# Editing a nanobody against a bacterial DUF4186 protein

Target, a bacterial DUF4186 domain-containing protein: MTIPPRSDPSFQEMMAQRLTALQGSAFRRKFRLSSKLCTYVQQKGIKTIEDHATTFIKQRLQPAFPPKDGKQTPYKGHPVFVAQHATATCCRSCLQKWHHIPKGQTLTDAEVTYIVAFILIWIQHNISSSQPPPLNAP

Starting nanobody: QVQLVESGGGLVQAGDSLRLSCAASGRINSLFTLGWFRQAPGKERERVASISGSGGSTDYADSVKGRFTISRDNAKRTLYLQMNTLKPEDTAVYYCAAEFATVLIYWGQGTQVTVSS

Predicted complex (target, then binder):
């Protein structure tokens, strides 16, 4: 799996297209960040949330055969967990089905970076602030 | 999609001041760090200044500290770079940038600043 650099417009377009495709799933499109979780993201800052996401993915999903695969990602309690369910990055079966990342192999550093990017972009699109979103923003 | 459009560049003499503006539109919010970069002919693009999404934290390259000031107006969705005491060494194309963690970076088209001696 080859992942373009973050500054490449094709990477940005690919992420937007894949997030749109995930909205075709009723299960995936129902996930939202509560106001408490939005506040947590804003208080911690997105760099801290990126570090949390990286840690969670490496610990829970990176092994070729994670323990309890399919059941290891909570549904609430952290904005990353909610985002993982929304982006189908919650288990190895979901990664294979939705992101074409094969089961049975340790995730590469590039794959971890890709998964974390999806999680963070979903959070950015779904963050509720004190400002109402404009028509040309999610 | 984030769009960044710089303005305010031009030709000035050493010692002059100039204010650059960057209008931001699209899917951008307080989670982004905004910044100014510059690229002189034959050199690598370098960071000049950055400001956090909340506006509470700024950082500057050593070469511009005390002379340049970055600020943002969230109501106008505009980033500014006030450049005082300009030197010929400041001659470059100046780019506005928006960074989202290590995941995304968006660039403006750039605006030319030329400082004659």
């Amino acid at each position: 799996m080859t992942i373009p650099p973050r500054s490449d417009p094709s990477f940005q377009e690919m992420m937007a297209q894949r997030l749109t495709a995930l909205q075709g799933s009723a299960f995936r499109r129902k996930f939202r960040l509560s106001s408490k979780l939005c506040t947590y993201v804003q208080q911690k800052g997105i760099k801290t949330i990126e570090d949390h996401a990286t840690t969670f993915i490496k610990q829970r999903l990176q092994p070729a055969f994670p323990p309890k695969d399919g059941k290891q990602t909570p549904y609430k309690g952290h904005p990353v967990f909610v985002a993982q369910h929304a982006t189908a990055t919650c288990c190895r079966s979901c990664l294979q089905k939705w992101h074409h990342i094969p089961k049975g192999q340790t995730l590469t550093d590039a794959e971890v970076t890709y998964i974390v990017a999806f999680i963070l972009i979903w959070i950015q699109h779904n963050i509720s602030s004190s400002q109402p979103p404009p028509l040309n923003a999610p | 999609q984030v769009q960044l459009v710089e303005s305010g560049g031009g030709l000035v003499q050493a010692g002059d001041s100039l204010r650059l503006s960057c209008a931001a539109s699209g899917r951008i919010n307080s989670l982004f760090t905004l910044g100014w970069f510059r690229q002189a002919p034959g050199k690598e693009r370098e960071r000049v200044a950055s400001i956090s999404g909340s506006g509470g934290s700024t950082d500057y390259a050593d070469s511009v500290k005390g002379r340049f000031t970055i600020s943002r107006d969230n109501a106008k969705r505009t980033l500014y770079l006030q450049m005082n005491t300009l030197k010929p060494e400041d001659t470059a194309v100046y780019y506005c940038a928006a960074e989202f963690a290590t995941v995304l970076i968006y660039w403006g088209q750039g605006t030319q600043v030329t400082v004659s001696s």

The site was mostly helical. Target residues V41, I46, A117, L120, I121 and I127 offered hydrophobic surface, flanked by polar E50, Q124 and H125, with Q12 and the loop residue R6 near the N-terminus. The nanobody presented CDR1 to the region around Q124 and laid CDR3 across the rest.

All structures and binding changes here came from a computational model that assessed predicted interfaces, and none were measured. Numbering is sequential along each chain rather than by an antibody scheme, and every swap is in the nanobody.

## Step 1: L31Q

L31Q, in CDR1, ranked far worse than the start. Leucine had rested against the target's V41, I46 and I127. Glutamine stayed on I46 and hydrogen-bonded to its backbone, but left the other two, and CDR3 lost contacts as the nanobody moved. The new bond was apparently poor compensation for hydrophobic packing.

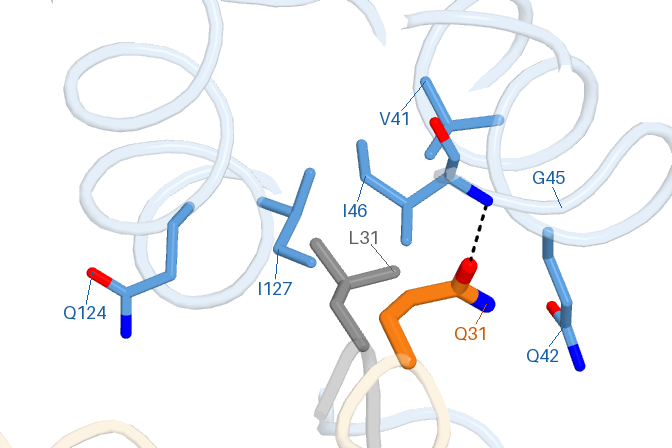
L31Q near target V41, I46 and I127, with the old side chain gray, the new one orange and target residues blue. Here and below, any dashes link polar atoms that lie close in one sampled model; the description keeps to bonds found in a majority of the models.

## Step 2: T102E

In CDR3, T102E brought a large predicted loss. Threonine had lain against the target's E50 and hydrogen-bonded to it through both backbone and side chain. The variant could not be placed reliably, but repulsion between neighboring carboxylates is a likely cause.

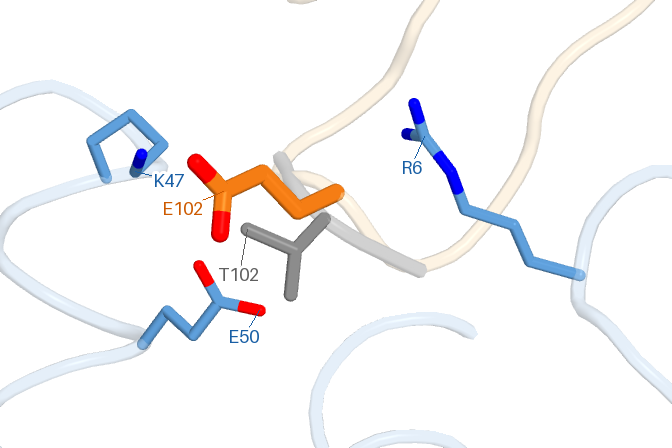
T102E laid onto the earlier pose, with target R6, K47 and E50.

## Step 3: L104V

The calculation strongly disfavored L104V. This CDR3 leucine had reached the target's F11, Q12 and I121, and the valine variant gave no trustworthy complex. The shorter side chain may have removed support that this version of the loop needed.

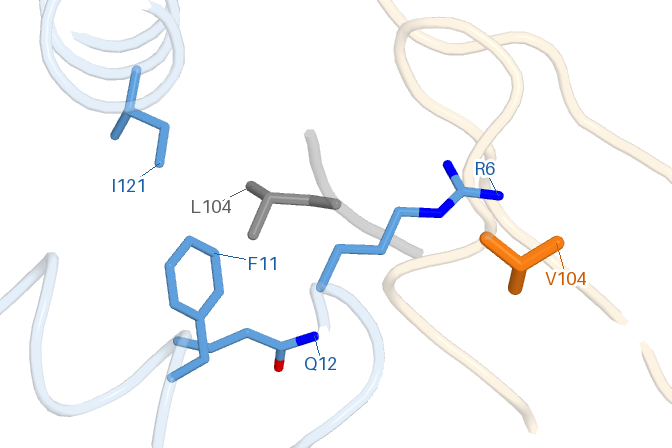
L104V laid onto the earlier pose, with target F11, Q12 and I121.

## Step 4: A101G

A101G ranked better and became the best design so far. Alanine had touched the target's I46 and E50, with a backbone hydrogen bond to R6, whereas glycine only grazed the surface. The nanobody resettled, and its V103 gained contact with V116 and a backbone bond to E50, although R27 lost its hold on Q124 and H125. Removing the methyl group probably let CDR3 sit more comfortably against the helices.

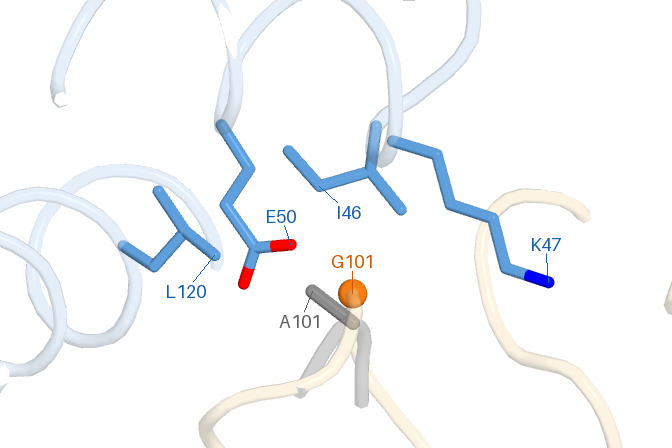
A101G beside target I46, K47, E50 and L120.

## Step 5: F100L

Added to A101G, F100L gave a predicted gain and was carried forward. Leucine kept the ring's contacts with target I46, L120 and Q124 and also reached I121. The accompanying movement restored CDR1's hydrogen bonds from R27 and N29 to Q124, while V103 gave up its bond to E50 and Y106 its bond to Q124. A smaller aliphatic group seemed to fit here in a way that let both loops engage.

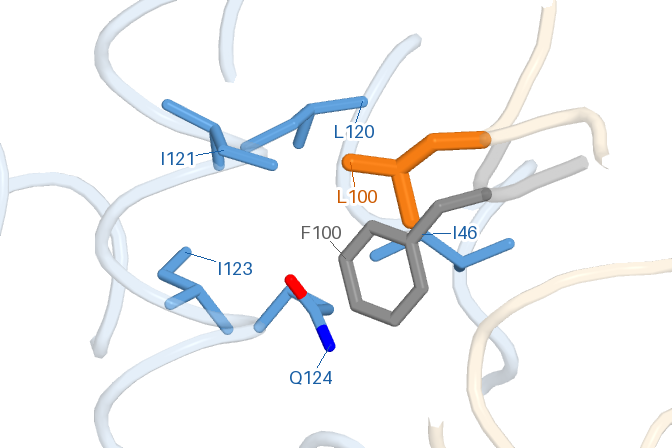
F100L among target I46, L120, I121 and Q124.

## Step 6: G55D/I105V

G55D/I105V was predicted to be harmless but no improvement, and was not kept. Position 55, in CDR2, made no consistent target contact as either residue. In CDR3, valine at 105 lost isoleucine's contact with target S7 but preserved the backbone hydrogen bond to Q12, which may explain the tolerance.

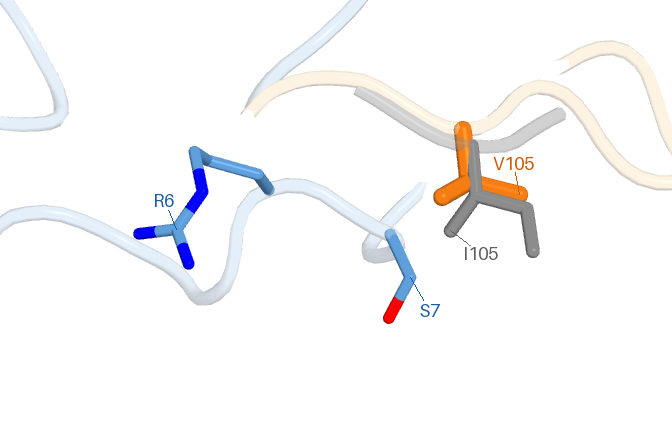
I105V near target R6 and S7.

## Step 7: F32P

F32P, in CDR1, was predicted to be very harmful. Phenylalanine had leaned on the target's Q124, and proline made no lasting contact. Nearby, the nanobody's N29 lost a hydrogen bond to Q124 and L31 left I123, and new contacts around CDR3 did not compensate. Losing the ring and constraining the backbone could both have unsettled CDR1.

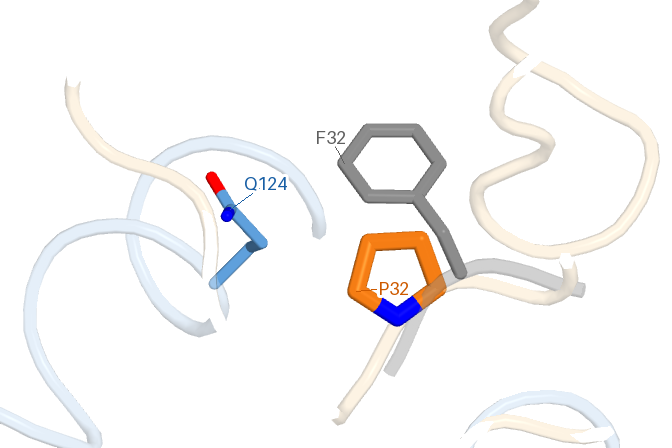
F32P next to target Q124.

## Step 8: V103I/L104V

The calculation favored V103I/L104V, and both swaps joined A101G/F100L in the best design so far. Isoleucine at 103 kept target E50, V116 and A117 while trading L120 for T113. Valine at 104 withdrew from F11, M15 and I121 and merely brushed R6. As the nanobody shifted, its I105 settled on A117, and backbone bonds to R6 and Q12 disappeared.

L104V alone had ranked far worse in step 3, so its effect evidently depended on context. Since positions 100 and 101 had also changed and V103I was never tried alone, neither swap can take the credit.

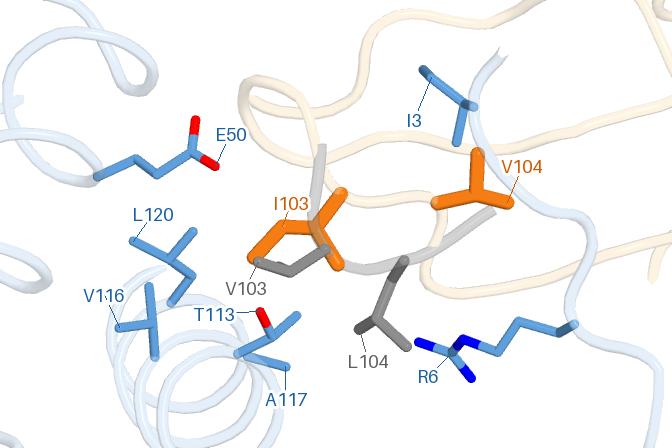
V103I/L104V with target R6, E50, T113, V116 and A117.

## Step 9: F32Q/Y106S

F32Q/Y106S ranked far below the best design so far. Glutamine at 32 still touched the target's Q124, but serine at 106 hardly reached Q12 and lost the tyrosine's contact with I121. The nanobody also moved, taking I105 off A117. Both swaps replaced an aromatic ring with a smaller polar group, and either could have been responsible.

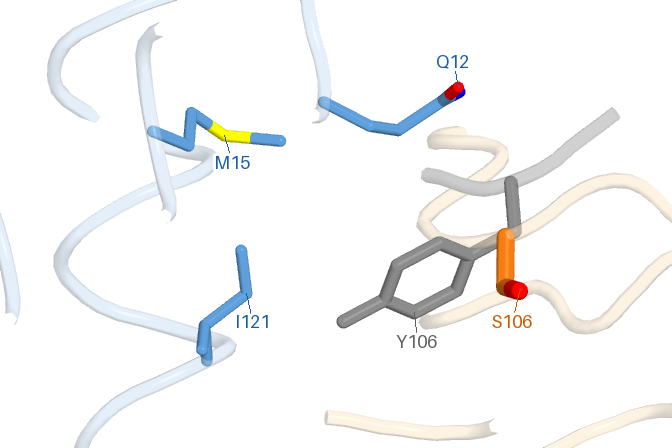
Y106S near target Q12, M15 and I121.

## Step 10: R27N

R27N left the ranking essentially unchanged and was not adopted. Asparagine at this CDR1 position kept the backbone hydrogen bond to target Q124 but lost arginine's bonding and packing with H125. Elsewhere, L31 gained I46 and I105 lost A117. The arginine side chain therefore appeared dispensable.

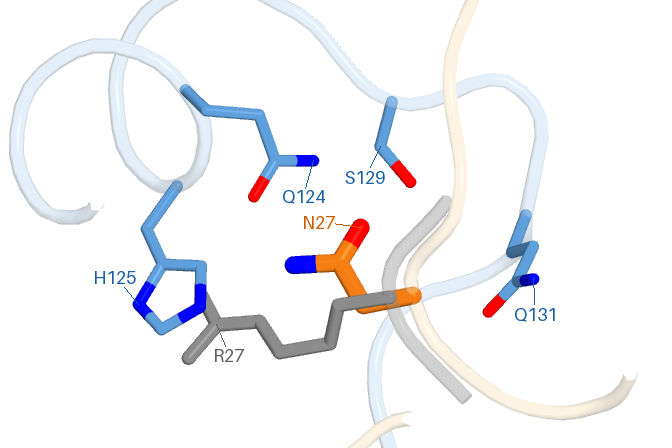
R27N beside target Q124 and H125.

## Step 11: L31Q

Tried with the revised CDR3, L31Q again produced a large predicted loss. Leucine had now been touching target V41, Q124 and I127, and glutamine retained only Q124. The complex rearranged and the nanobody's L100 came away from I46. As in step 1, a polar amide seemed a poor match for this hydrophobic patch.

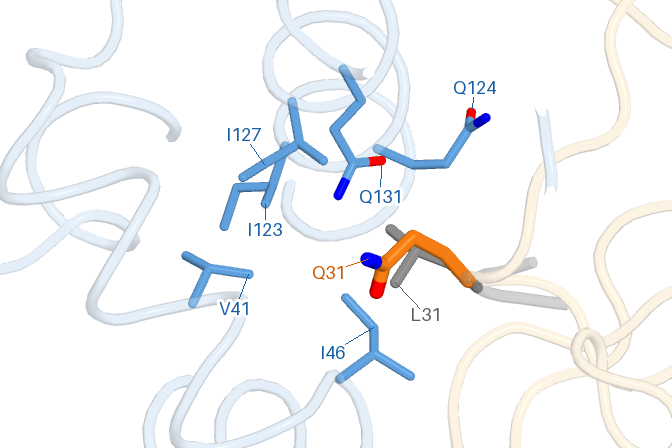
L31Q with target V41, I46, Q124 and I127.

## Step 12: G101N

G101N was heavily disfavored by the calculation. Glycine had skimmed the target's I46, K47 and E50, and with asparagine no dependable binding mode emerged. Given that glycine had also outranked alanine, the sparse contacts here probably reflected a spot with little room for a side chain.

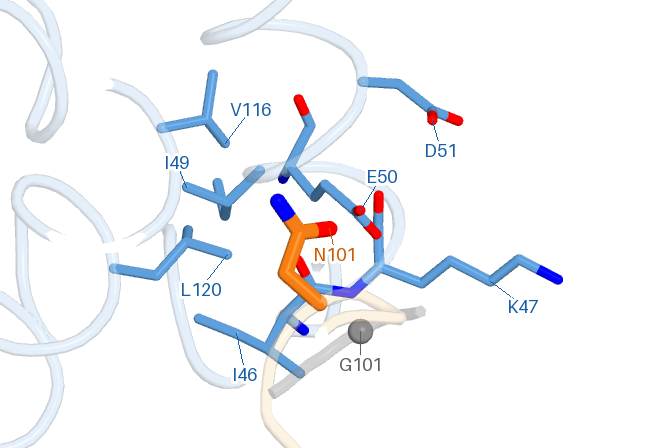
G101N laid onto the earlier pose, with target I46, K47, E50 and L120.

## Step 13: I105D

I105D ranked far worse. Aspartate formed a salt bridge with the target's R6 and a backbone hydrogen bond to Q12, but abandoned isoleucine's contact with A117 and displaced the nanobody. The new bonds alone would not suggest such a drop. Perhaps desolvating the charge and losing nonpolar contact cost more than they returned, which fits the earlier tolerance of valine.

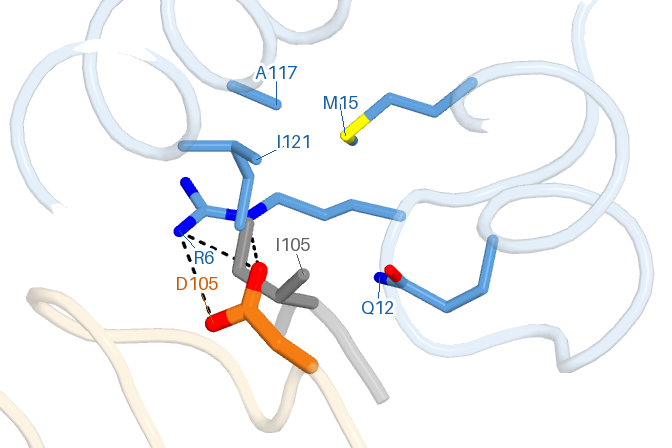
I105D among target R6, Q12, A117 and I121.

## Step 14: L31K

A large predicted loss followed L31K. Leucine had covered target V41, Q124 and I127, while the lysine variant could not be docked with confidence. A charged amine presumably suited those hydrocarbon side chains no better than glutamine's amide had.

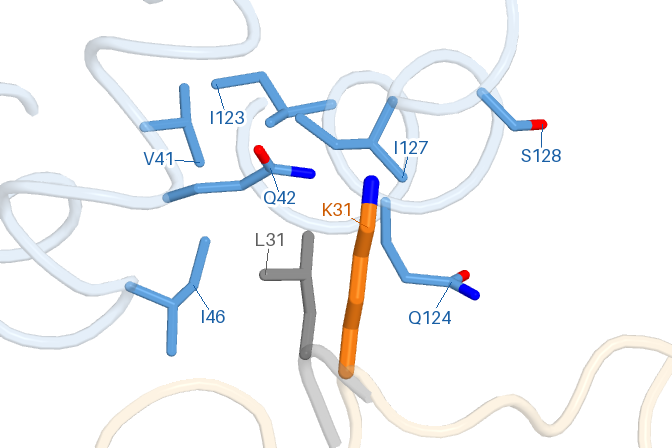
L31K laid onto the earlier pose, with target V41, Q124 and I127.

## Step 15: L100Y

L100Y was predicted to be severely harmful. Leucine had nestled among target I46, L120, I121 and Q124, and tyrosine left the placement uncertain. Phenylalanine had been accommodated, though less well than leucine, so the bulk of a ring plus a hydroxyl needing a partner was probably too much.

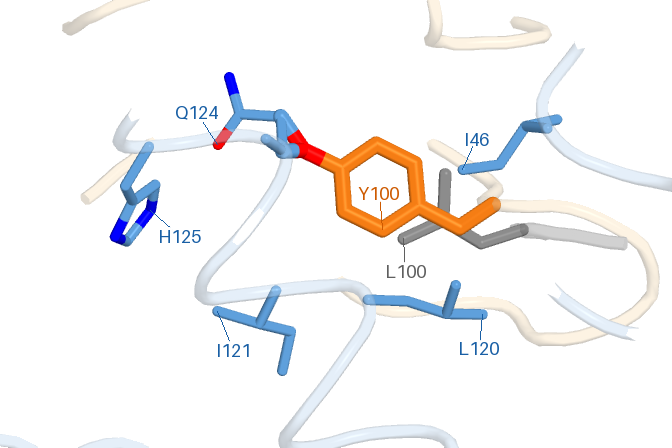
L100Y with target I46, L120, I121 and Q124.

## Step 16: N29Y/L31S

The calculation strongly disfavored N29Y/L31S. Tyrosine at 29 lay against target Q124 and S128 but lost asparagine's hydrogen bonds to the Q124 backbone and side chain. Serine at 31 bonded to Q124 but left V41 and I127, and R27 disengaged as the nanobody shifted. The result echoed the other polar swaps at 31, although N29Y may have contributed.

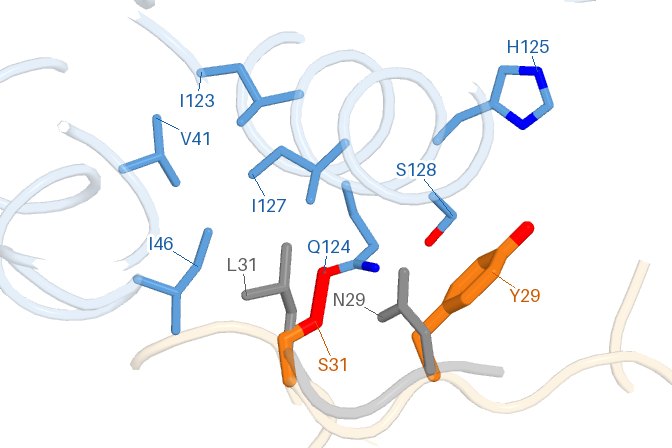
N29Y/L31S near target V41, Q124, I127 and S128.

## The final design and what the target wants

The best design overall came from step 8 and carried F100L/A101G/V103I/L104V, all in CDR3. It ranked far better than the start, with a confidently predicted interface.

Final nanobody: QVQLVESGGGLVQAGDSLRLSCAASGRINSLFTLGWFRQAPGKERERVASISGSGGSTDYADSVKGRFTISRDNAKRTLYLQMNTLKPEDTAVYYCAAELGTIVIYWGQGTQVTVSS

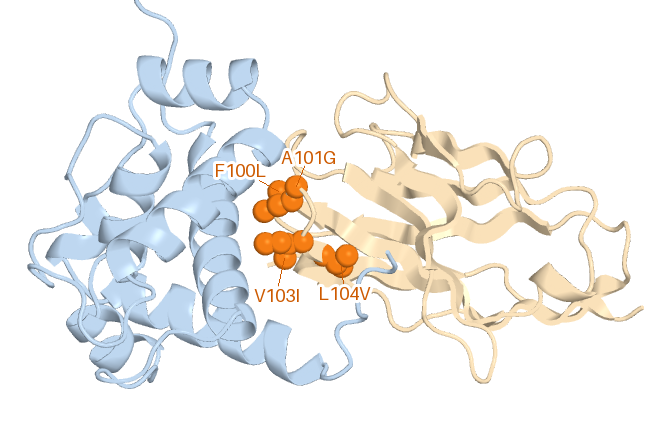
The final complex, with the target pale blue, the nanobody pale orange and the changed side chains as orange spheres.

The predictions favored moderately sized aliphatic side chains on the target's hydrophobic surface: leucine at nanobody position 31 against V41 and I127, and leucine at 100 against I46, L120 and I121. They favored glycine at 101 and a neutral hydrogen-bonding threonine at 102, facing E50. Isoleucine at 103 and 105 covered the helix around A117, with valine at 104 favored only in the revised loop.

Around the target's Q124, the calculation supported keeping the nanobody's F32 and the hydrogen bonds from N29, while Y106 covered Q12 and I121. The evidence for N29 and Y106 came only from paired swaps. Positions 27 and 55 looked more permissive.

The predictions argued against polar or charged residues at 31, proline at 32, tyrosine at 100, added bulk at 101 and acids at 102 or 105. On this surface, a new hydrogen bond or salt bridge was not predicted to make up for lost hydrophobic fit.